# Designing an antibody against a DksA/TraR zinc finger protein

How does an antibody grip a surface where acidic and basic side chains lie beside exposed hydrophobic ones? Burying a charge costs water contacts that a partner must replace, while nonpolar patches call for a close fit. That is the problem posed by the helices and loops of this target, a DksA/TraR C4-type zinc finger domain-containing protein from Candidatus Magasanikbacteria.

Target sequence: MNSPLSKEFLADIKKALDEQKTRLTNQLAEFTNKESGTAFPSYGEGEDESAEEVATYDANLQLVDTLNSEMRDVVDSMSRFEKGTYGVCKYCQKPIDEQRLRARPTSSSCVACKKALTQEL

Starting antibody Fv: VH: EVQLVESGGGLVQPGGSLRLSCAASGFTFSSYDMHWVRQAPGKGLEWVASIDPDKDYTYYADSVKGRFTISADTSKNTAYLQMNSLRAEDTAVYYCAREAPRTEGAFYGPIEYWGQGTLVTVSS VL: DIQMTQSPSSLSASVGDRVTITCRASQDILVYLAWYQQKPGKAPKLLIYSAIYLQSGVPSRFSGSRSGTDFTLTISSLQPEDFATYYCQQYYVYGGVRTFGQGTKVEIK

Backbone model:
Amino acid sequence: MNSPLSKEFLADIKKALDEQKTRLTNQLAEFTNKESGTAFPSYGEGEDESAEEVATYDANLQLVDTLNSEMRDVVDSMSRFEKGTYGVCKYCQKPIDEQRLRARPTSSSCVACKKALTQEL
Amino acid sequence: EVQLVESGGGLVQPGGSLRLSCAASGFTFSSYDMHWVRQAPGKGLEWVASIDPDKDYTYYADSVKGRFTISADTSKNTAYLQMNSLRAEDTAVYYCAREAPRTEGAFYGPIEYWGQGTLVTVSS
Amino acid sequence: DIQMTQSPSSLSASVGDRVTITCRASQDILVYLAWYQQKPGKAPKLLIYSAIYLQSGVPSRFSGSRSGTDFTLTISSLQPEDFATYYCQQYYVYGGVRTFGQGTKVEIK
């Protein structure tokens, strides 16, 4: 399906998504153990590194989950560019308004479908 | 107890279609990414597709893009793999699998639970 | 896609030997690598996640390590039940794609 959106608009959006990806990557890197390069540990039997990691983990768990959810949205949006379906609502298959996409480049659903899914559950 | 039960495998001719199902139980289905991983006879593991059932985000290996569709029905706790335009090289045991929780600071997790697999044979 | 290259493809060892399996990523994947064990006729089993952490219920003779893009699975003292094929798998992806190594078959003499 060809996108009904102009090449200039899509290039602007892709640039915004790339910038968001970079920013989220940098923010998430702050939760990586800088001495070892290991992931944010779950509940290991670590030494001094473990103590610092535990304090960071406990204080920032919800922030990390939010950043990961935002990154998933960006990754999916970039996948939709590769598939040629960016800007098409995944539920009703109709175009998503450009105003909505400028406000939230990661949108995968139109306002009507999004509202129905969040309110009728 | 987490359980994943695959079904829908069988013999199909090249160019044909099959739909695999993965009935899940023992966990909150919408909270976990689901995967299909296949293994051709005598060969290694090949990741095929994944879905985030909550956000309905899907990803595919290059070898199956455009031919396979992963989906989930959270009301039935079931993941599906629709396989179209099947080829001989798609012959494999197909495993349904559940990813570990996302609460450990990673974007994605390792695959934690596996079903027992369902055989798909693509042959004339 | 990120390629995962395992070595060796197969090995034979005696009970009690130290066994080392290596996996190299074609790009930096940080620590987002898992190791799986698969016995004949069975589904794979998760052994190691985040490169170094042991999954619950996995014997302590298994361990993982990382040096840059090189990852290692070590079995400190091989047991008869460790006869299996081992796979690494990356899950560090901004494109959502996962990749397994080609596998290492461990045979016990």
């Amino acid at each position: 399906m060809n996108s009904p959106l102009s090449k200039e608009f899509l290039a602007d959006i892709k640039k915004a998504l790339d910038e968001q990806k970079t920013r989220l990557t940098n923010q998430l890197a702050e939760f990586t153990n800088k001495e070892s390069g290991t992931a944010f540990p779950s509940y290991g039997e670590g030494e001094d590194e473990s103590a610092e990691e535990v304090a960071t983990y406990d204080a920032n768990l919800q922030l990390v989950d939010t950043l990961n959810s935002e990154m998933r949205d960006v990754v999916d949006s970039m996948s939709r560019f590769e598939k040629g379906t960016y800007g098409v609502c995944k539920y009703c298959q109709k175009p998503i308004d450009e105003q909505r996409l400028r406000a939230r480049p990661t949108s995968s659903s139109c306002v009507a479908c999004k509202k129905a899914l969040t309110q009728e559950l | 107890e987490v359980q994943l039960v695959e079904s829908g495998g069988g013999l199909v001719q090249p160019g044909g279609s099959l739909r695999l199902s993965c009935a899940a139980s023992g966990f909150t289905f919408s909270s976990y990414d689901m995967h299909w991983v296949r293994q051709a006879p005598g060969k290694g593991l090949e990741w095929v597709a994944s879905i985030d059932p909550d956000k309905d985000y899907t990803y595919y290996a290059d070898s199956v893009k455009g031919r396979f569709t992963i989906s989930a029905d959270t009301s039935k706790n079931t993941a599906y793999l629709q396989m179209n335009s099947l080829r001989a090289e798609d012959t494999a045991v197909y495993y349904c699998a559940r990813e570990a929780p996302r609460t450990e600071g990673a974007f994605y997790g390792p695959i934690e639970y596996w079903g027992q697999g369902t055989l798909v044979t693509v042959s004339s | 896609d990120i390629q995962m290259t395992q070595s060796p493809s197969s090995l034979s060892a005696s009970v009690g030997d130290r066994v080392t399996i290596t996996c190299r990523a074609s790009q930096d994947i940080l620590v987002y690598l898992a190791w799986y064990q698969q016995k004949p006729g069975k589904a794979p089993k998760l052994l190691i996640y985040s490169a170094i952490y042991l999954q619950s219920g996995v014997p302590s003779r298994f361990s993982g390590s990382r040096s840059g893009t090189d990852f290692t699975l070590t079995i400190s003292s091989l047991q008869p039940e460790d006869f299996a094929t081992y796979y690494c798998q990356q899950y560090y992806v901004y494109g959502g794609v996962r990749t397994f190594g080609q596998g290492t078959k461990v045979e016990i003499k």

Numbering runs sequentially along each chain, and antibody residues are marked heavy or light. All structures and outcomes here are computed, and none is a laboratory measurement. Each variant is compared with the template, the best design up to that point.

## 1. Heavy position 57

Does phenylalanine in place of heavy Tyr57 impair binding?

Prediction: Yes, binding is impaired. This CDR-H2 tyrosine lies against target Arg72, Asp73 and Asp76 and hydrogen-bonds to Asp73. The variant cannot be placed reliably, but the missing hydroxyl is a plausible cause.

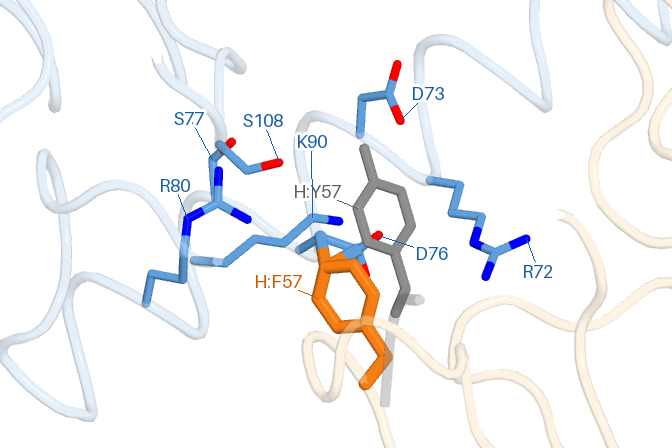
Phenylalanine in place of heavy Tyr57 near target Arg72, Asp73 and Asp76, with the old side chain gray, the new one orange and the target blue. Each close-up shows one of several predicted models, with close polar atoms joined by dashes; the text goes by what most predictions agree on, which may be fewer bonds.

## 2. Heavy position 104

How does aspartate in place of heavy Glu104 affect the favourability of binding?

Prediction: It goes down. The CDR-H3 glutamate only grazes target Phe40 and Tyr57. Aspartate keeps the charge on a shorter arm and yields no dependable pose; such faint contacts do not explain the loss.

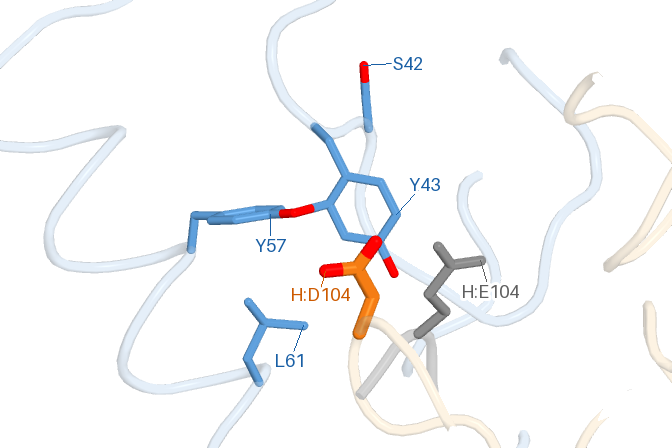
Aspartate in place of heavy Glu104, with target Tyr43, Tyr57 and Leu61.

## 3. Heavy position 103

Could isoleucine in place of heavy Thr103 boost binding?

Prediction: No, it likely reduces binding. Threonine brushes target Asp65, and the variant's position is uncertain. A purely nonpolar side chain may be unwelcome beside that carboxylate.

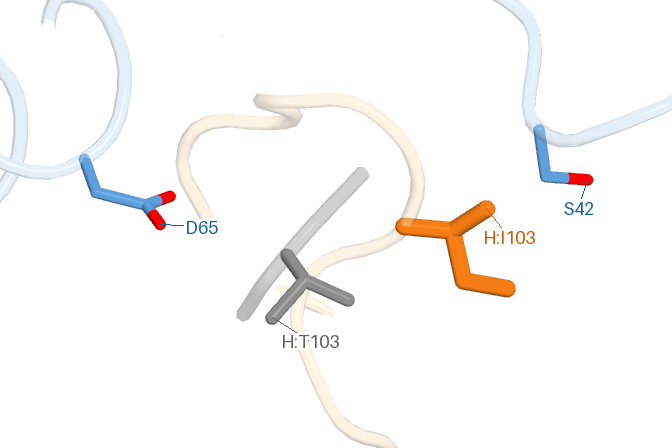
Isoleucine in place of heavy Thr103, overlaid on the earlier pose near target Ser42 and Asp65.

## 4. Light position 31

Does glycine in place of light Val31 gain or lose affinity?

Prediction: It gains affinity. Valine in CDR-L1 rests on target Gly37, whereas glycine forms a backbone-to-backbone hydrogen bond with it. Light Tyr32 gains packing on target Thr38 and a hydrogen bond to the Ala39 backbone, and light Ile52 meets target Glu35. Removing the side chain seems to let the loops approach. This variant becomes the template.

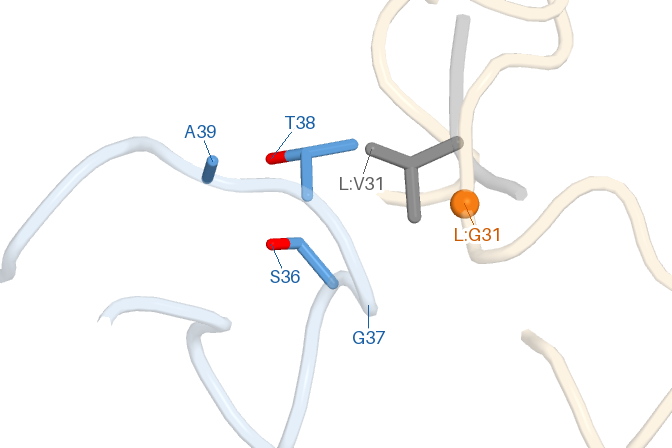
Glycine in place of light Val31, beside target Ser36 through Ala39.

## 5. Heavy 102 and 106, light 30

Is it beneficial, detrimental or neutral to combine glutamate in place of heavy Arg102, leucine in place of heavy Ala106 and valine in place of light Leu30?

Prediction: Detrimental. Heavy Arg102 packs against target Arg72 despite their like charges, while the alanine and leucine skim target Asn68 and Gly37, respectively. Glutamate looks complementary on paper, but no reliable pose emerges, and no single mutation can be blamed.

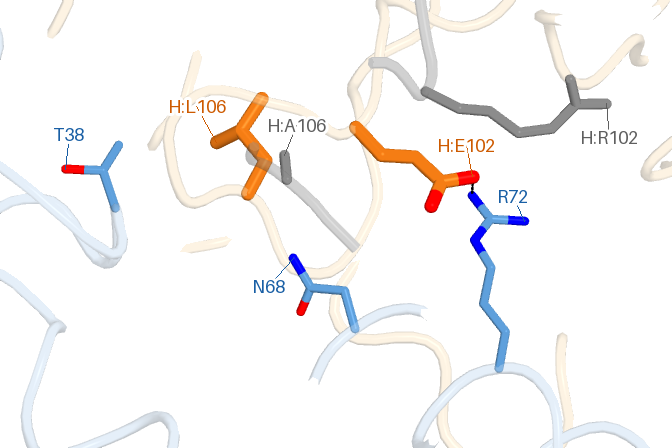
Glutamate in place of heavy Arg102 and leucine in place of heavy Ala106, with target Thr38, Asn68 and Arg72.

## 6. Light position 95

A colleague expects proline in place of light Gly95 to weaken binding. Is that so?

Prediction: Yes, it weakens binding. Glycine makes only glancing contact with target Val75, and the variant's pose is unresolved. Proline may restrict the CDR-L3 backbone unfavourably here.

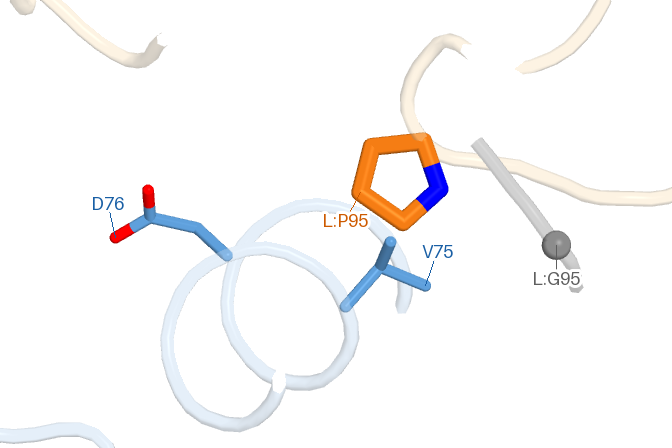
Proline in place of light Gly95, overlaid on the earlier pose near target Val75 and Asp76.

## 7. Heavy 102 and 106, light 31

Is binding impaired by glycine in place of heavy Arg102, isoleucine in place of heavy Ala106 and leucine in place of light Gly31?

Prediction: Yes, severely. The variant removes the arginine lying against target Arg72, adds bulk near target Asn68 and replaces the glycine bonded to target Gly37. With no trustworthy pose, these effects cannot be separated.

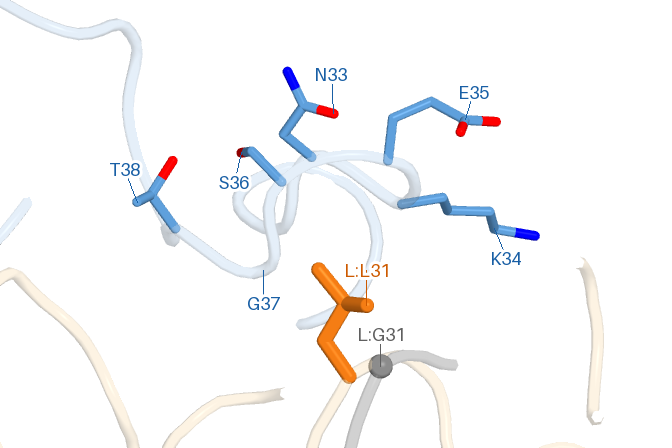
Leucine in place of light Gly31, beside target Asn33 through Thr38.

## 8. Heavy position 104

What does arginine in place of heavy Glu104 do to the favourability of binding?

Prediction: It goes up. Glutamate has no persistent contact in this template, while arginine lightly touches target Pro41, Leu61 and Asp65. Positive charge may suit the neighbourhood of Asp65, although no salt bridge appears. The mutation is carried forward.

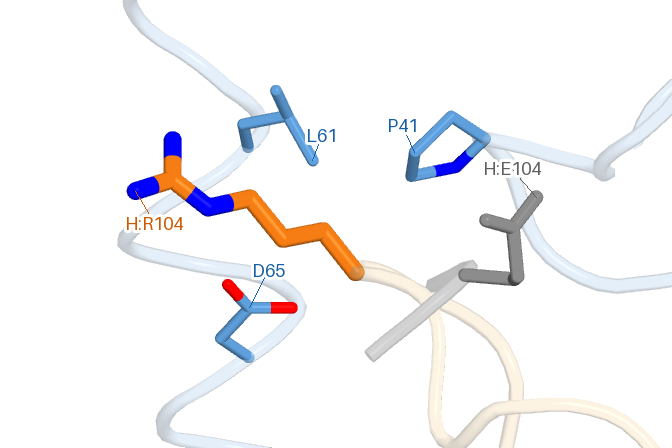
Arginine in place of heavy Glu104, with target Pro41, Leu61 and Asp65.

## 9. Heavy 103, light 95 and 96

Could serine in place of heavy Thr103, serine in place of light Gly95 and proline in place of light Gly96 boost binding?

Prediction: Yes, it likely boosts binding greatly. Both glycines only graze target Val75; now proline packs against it, a good nonpolar match. Neither serine holds a steady contact. Heavy Lys55 gains packing on target Ser69 and Arg72, and the heavy Asp56 backbone bonds to target Lys90.

Some contacts go: heavy Thr58 loses its hydrogen bond to target Lys83, light Gly31 its bond to target Gly37, and light Ile52 its packing on target Glu35. The mutations share the credit and enter the template together.

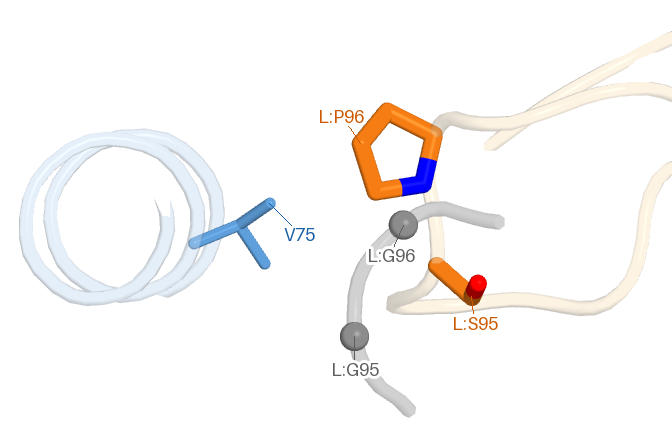
Proline in place of light Gly96 and serine in place of light Gly95, near target Val75.

## 10. Heavy position 107

Is affinity gained or lost with leucine in place of heavy Phe107?

Prediction: It is lost. Both residues pack on target Asn68, Met71 and Arg72, with a backbone hydrogen bond to Arg72. Elsewhere contacts are exchanged, with light Tyr94 leaving target Leu28. The broad aromatic ring may fill this space better, though the local contacts do not show it.

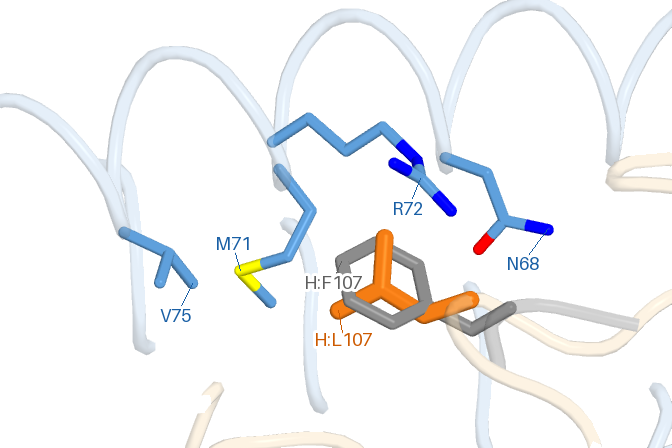
Leucine in place of heavy Phe107, with target Asn68, Met71 and Arg72.

## 11. Heavy 58 and 104, light 31

Which label fits isoleucine in place of heavy Thr58, leucine in place of heavy Arg104 and valine in place of light Gly31: beneficial, detrimental or neutral?

Prediction: Strongly detrimental. In the template, heavy Arg104 now packs on target Thr38 and bonds backbone-to-backbone with Ala39. The threonine skims target Lys83, and the glycine skims Lys34 and Glu35. The variant cannot be placed reliably, but undoing the earlier favourable mutations at 104 and 31 may contribute.

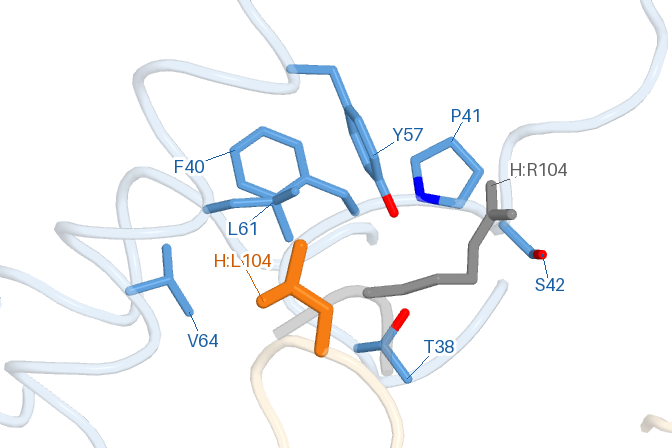
Leucine in place of heavy Arg104, with target Thr38, Phe40 and Pro41.

## 12. Heavy 33, 52 and 104

Is a colleague right to expect poorer binding from asparagine in place of heavy Asp33, arginine in place of heavy Asp52 and glycine in place of heavy Arg104?

Prediction: Yes, much poorer. Both aspartates form salt bridges with target Arg72; one is neutralized and the other reversed. The side chain against target Thr38 also goes. No credible pose results, and lost charge pairing is a likely but unisolated cause.

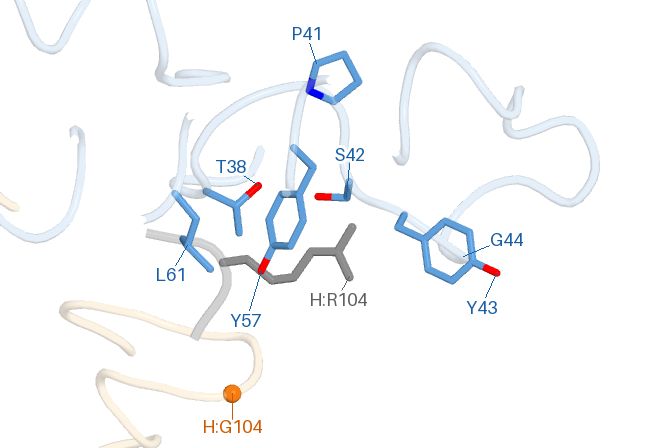
Glycine in place of heavy Arg104, overlaid on the earlier pose near target Thr38 and Pro41.

## 13. Heavy position 59

Does isoleucine in place of heavy Tyr59 impair binding?

Prediction: Yes, greatly. Tyrosine covers target Val75, Asp76 and Ser79 and hydrogen-bonds to the Asp76 backbone. The variant's placement is uncertain, but isoleucine, lacking both ring and hydroxyl, probably cannot serve this mixed surface.

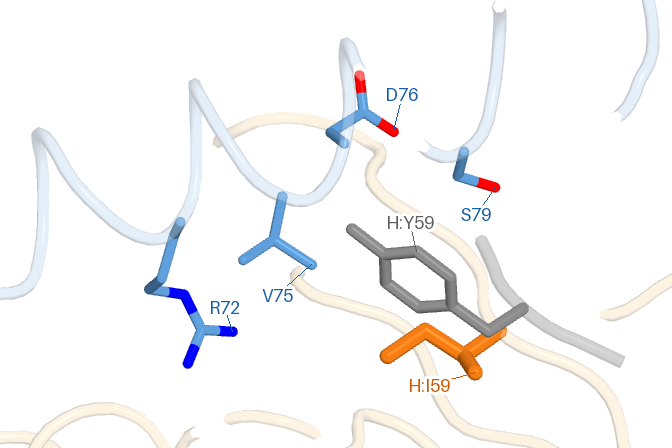
Isoleucine in place of heavy Tyr59, with target Val75, Asp76 and Ser79.

## 14. Heavy 55, 104 and 105

How does the favourability of binding change with arginine in place of heavy Lys55, aspartate in place of heavy Arg104 and arginine in place of heavy Gly105?

Prediction: It falls sharply. Heavy Arg55 keeps lysine's links to target Ser69, Asp73 and Lys90 but brings like charge close to Arg72. Heavy Asp104 loses the hold on target Thr38 and Ala39, only brushing Tyr43. Heavy Arg105 keeps the backbone bond to target Asn68 and adds packing on Phe40. The whole pose shifts, so the cause cannot be assigned.

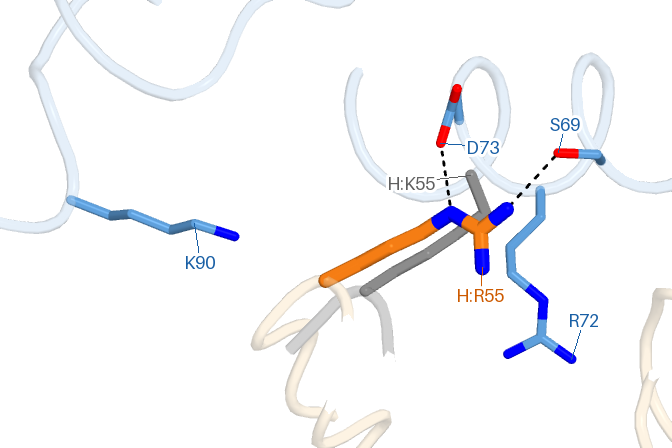
Arginine in place of heavy Lys55, with target Ser69, Arg72, Asp73 and Lys90.

## 15. Heavy position 52

Could phenylalanine in place of heavy Asp52 boost binding?

Prediction: No, it likely reduces binding greatly. The salt bridge to target Arg72 gives way to packing, and heavy Lys55 loses its contacts with target Ser69 and Arg72. A ring appears to be a poor substitute for the countercharge, despite contacts gained elsewhere.

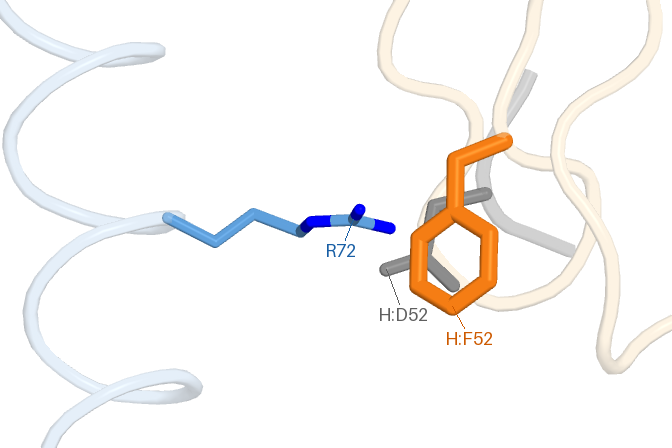
Phenylalanine in place of heavy Asp52, beside target Arg72.

## 16. Light position 94

Does phenylalanine in place of light Tyr94 gain or lose affinity?

Prediction: It loses affinity. Tyrosine packs on target Leu28 and Met71; phenylalanine keeps Met71 but trades Leu28 for Lys21 and Thr25. Heavy Tyr59 also slips off target Val75. The hydroxyl has no hydrogen bond in the template, so the altered seating may matter more.

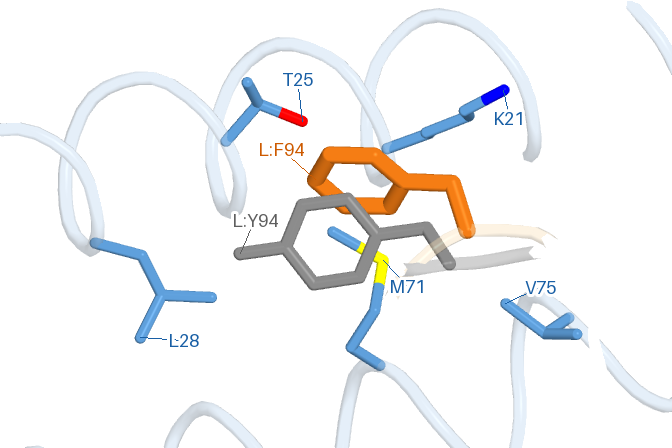
Phenylalanine in place of light Tyr94, with target Lys21, Thr25, Leu28 and Met71.

## 17. Heavy position 105

Is tyrosine in place of heavy Gly105 beneficial, detrimental or neutral?

Prediction: Strongly detrimental. Glycine's backbone hydrogen bond to target Asn68 disappears, and tyrosine packs on Thr38 instead. Heavy Tyr59 leaves target Val75, and light Tyr94 moves from target Leu28 to Lys21 and Thr25. The ring probably disturbs how CDR-H3 sits.

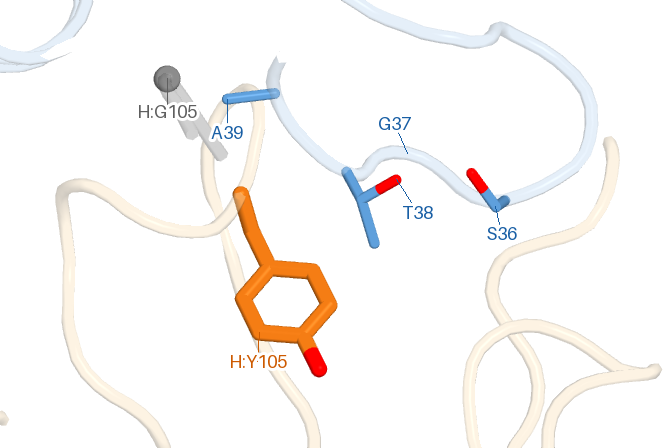
Tyrosine in place of heavy Gly105, with the old binder overlaid on the new pose near target Ser36 through Ala39.

## What this target wants

The best design is variant 9, carrying heavy Ser103 and Arg104 and light Gly31, Ser95 and Pro96. It is predicted to bind far better than the start, with a confidently modelled interface.

Final sequence: VH: EVQLVESGGGLVQPGGSLRLSCAASGFTFSSYDMHWVRQAPGKGLEWVASIDPDKDYTYYADSVKGRFTISADTSKNTAYLQMNSLRAEDTAVYYCAREAPRSRGAFYGPIEYWGQGTLVTVSS VL: DIQMTQSPSSLSASVGDRVTITCRASQDILGYLAWYQQKPGKAPKLLIYSAIYLQSGVPSRFSGSRSGTDFTLTISSLQPEDFATYYCQQYYVYSPVRTFGQGTKVEIK

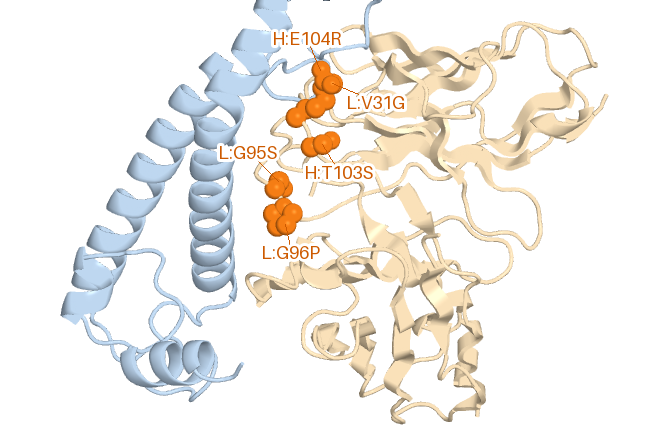
The final complex, with the target pale blue, the binder pale orange and side chains that differ from the start as orange spheres.

The predictions favour an interface centred on target Arg72, with acidic partners at heavy 33 and 52 and phenylalanine at heavy 107. Along the same helix, they favour tyrosines at heavy 57 and 59 for packing and hydrogen bonding, with heavy Lys55 pairing with target Asp73. Light Tyr94 covers target Leu28 and Met71, and light Pro96, favoured together with the two serines, covers target Val75.

Near the target loop, the predictions prefer glycine at light 31 and arginine at heavy 104, with glycine at heavy 105 bonding through its backbone to target Asn68. They argue against acids at heavy 104, a ring at heavy 52 or 105, isoleucine at heavy 103, proline at light 95, and stripping the interface tyrosines of their hydroxyls or rings.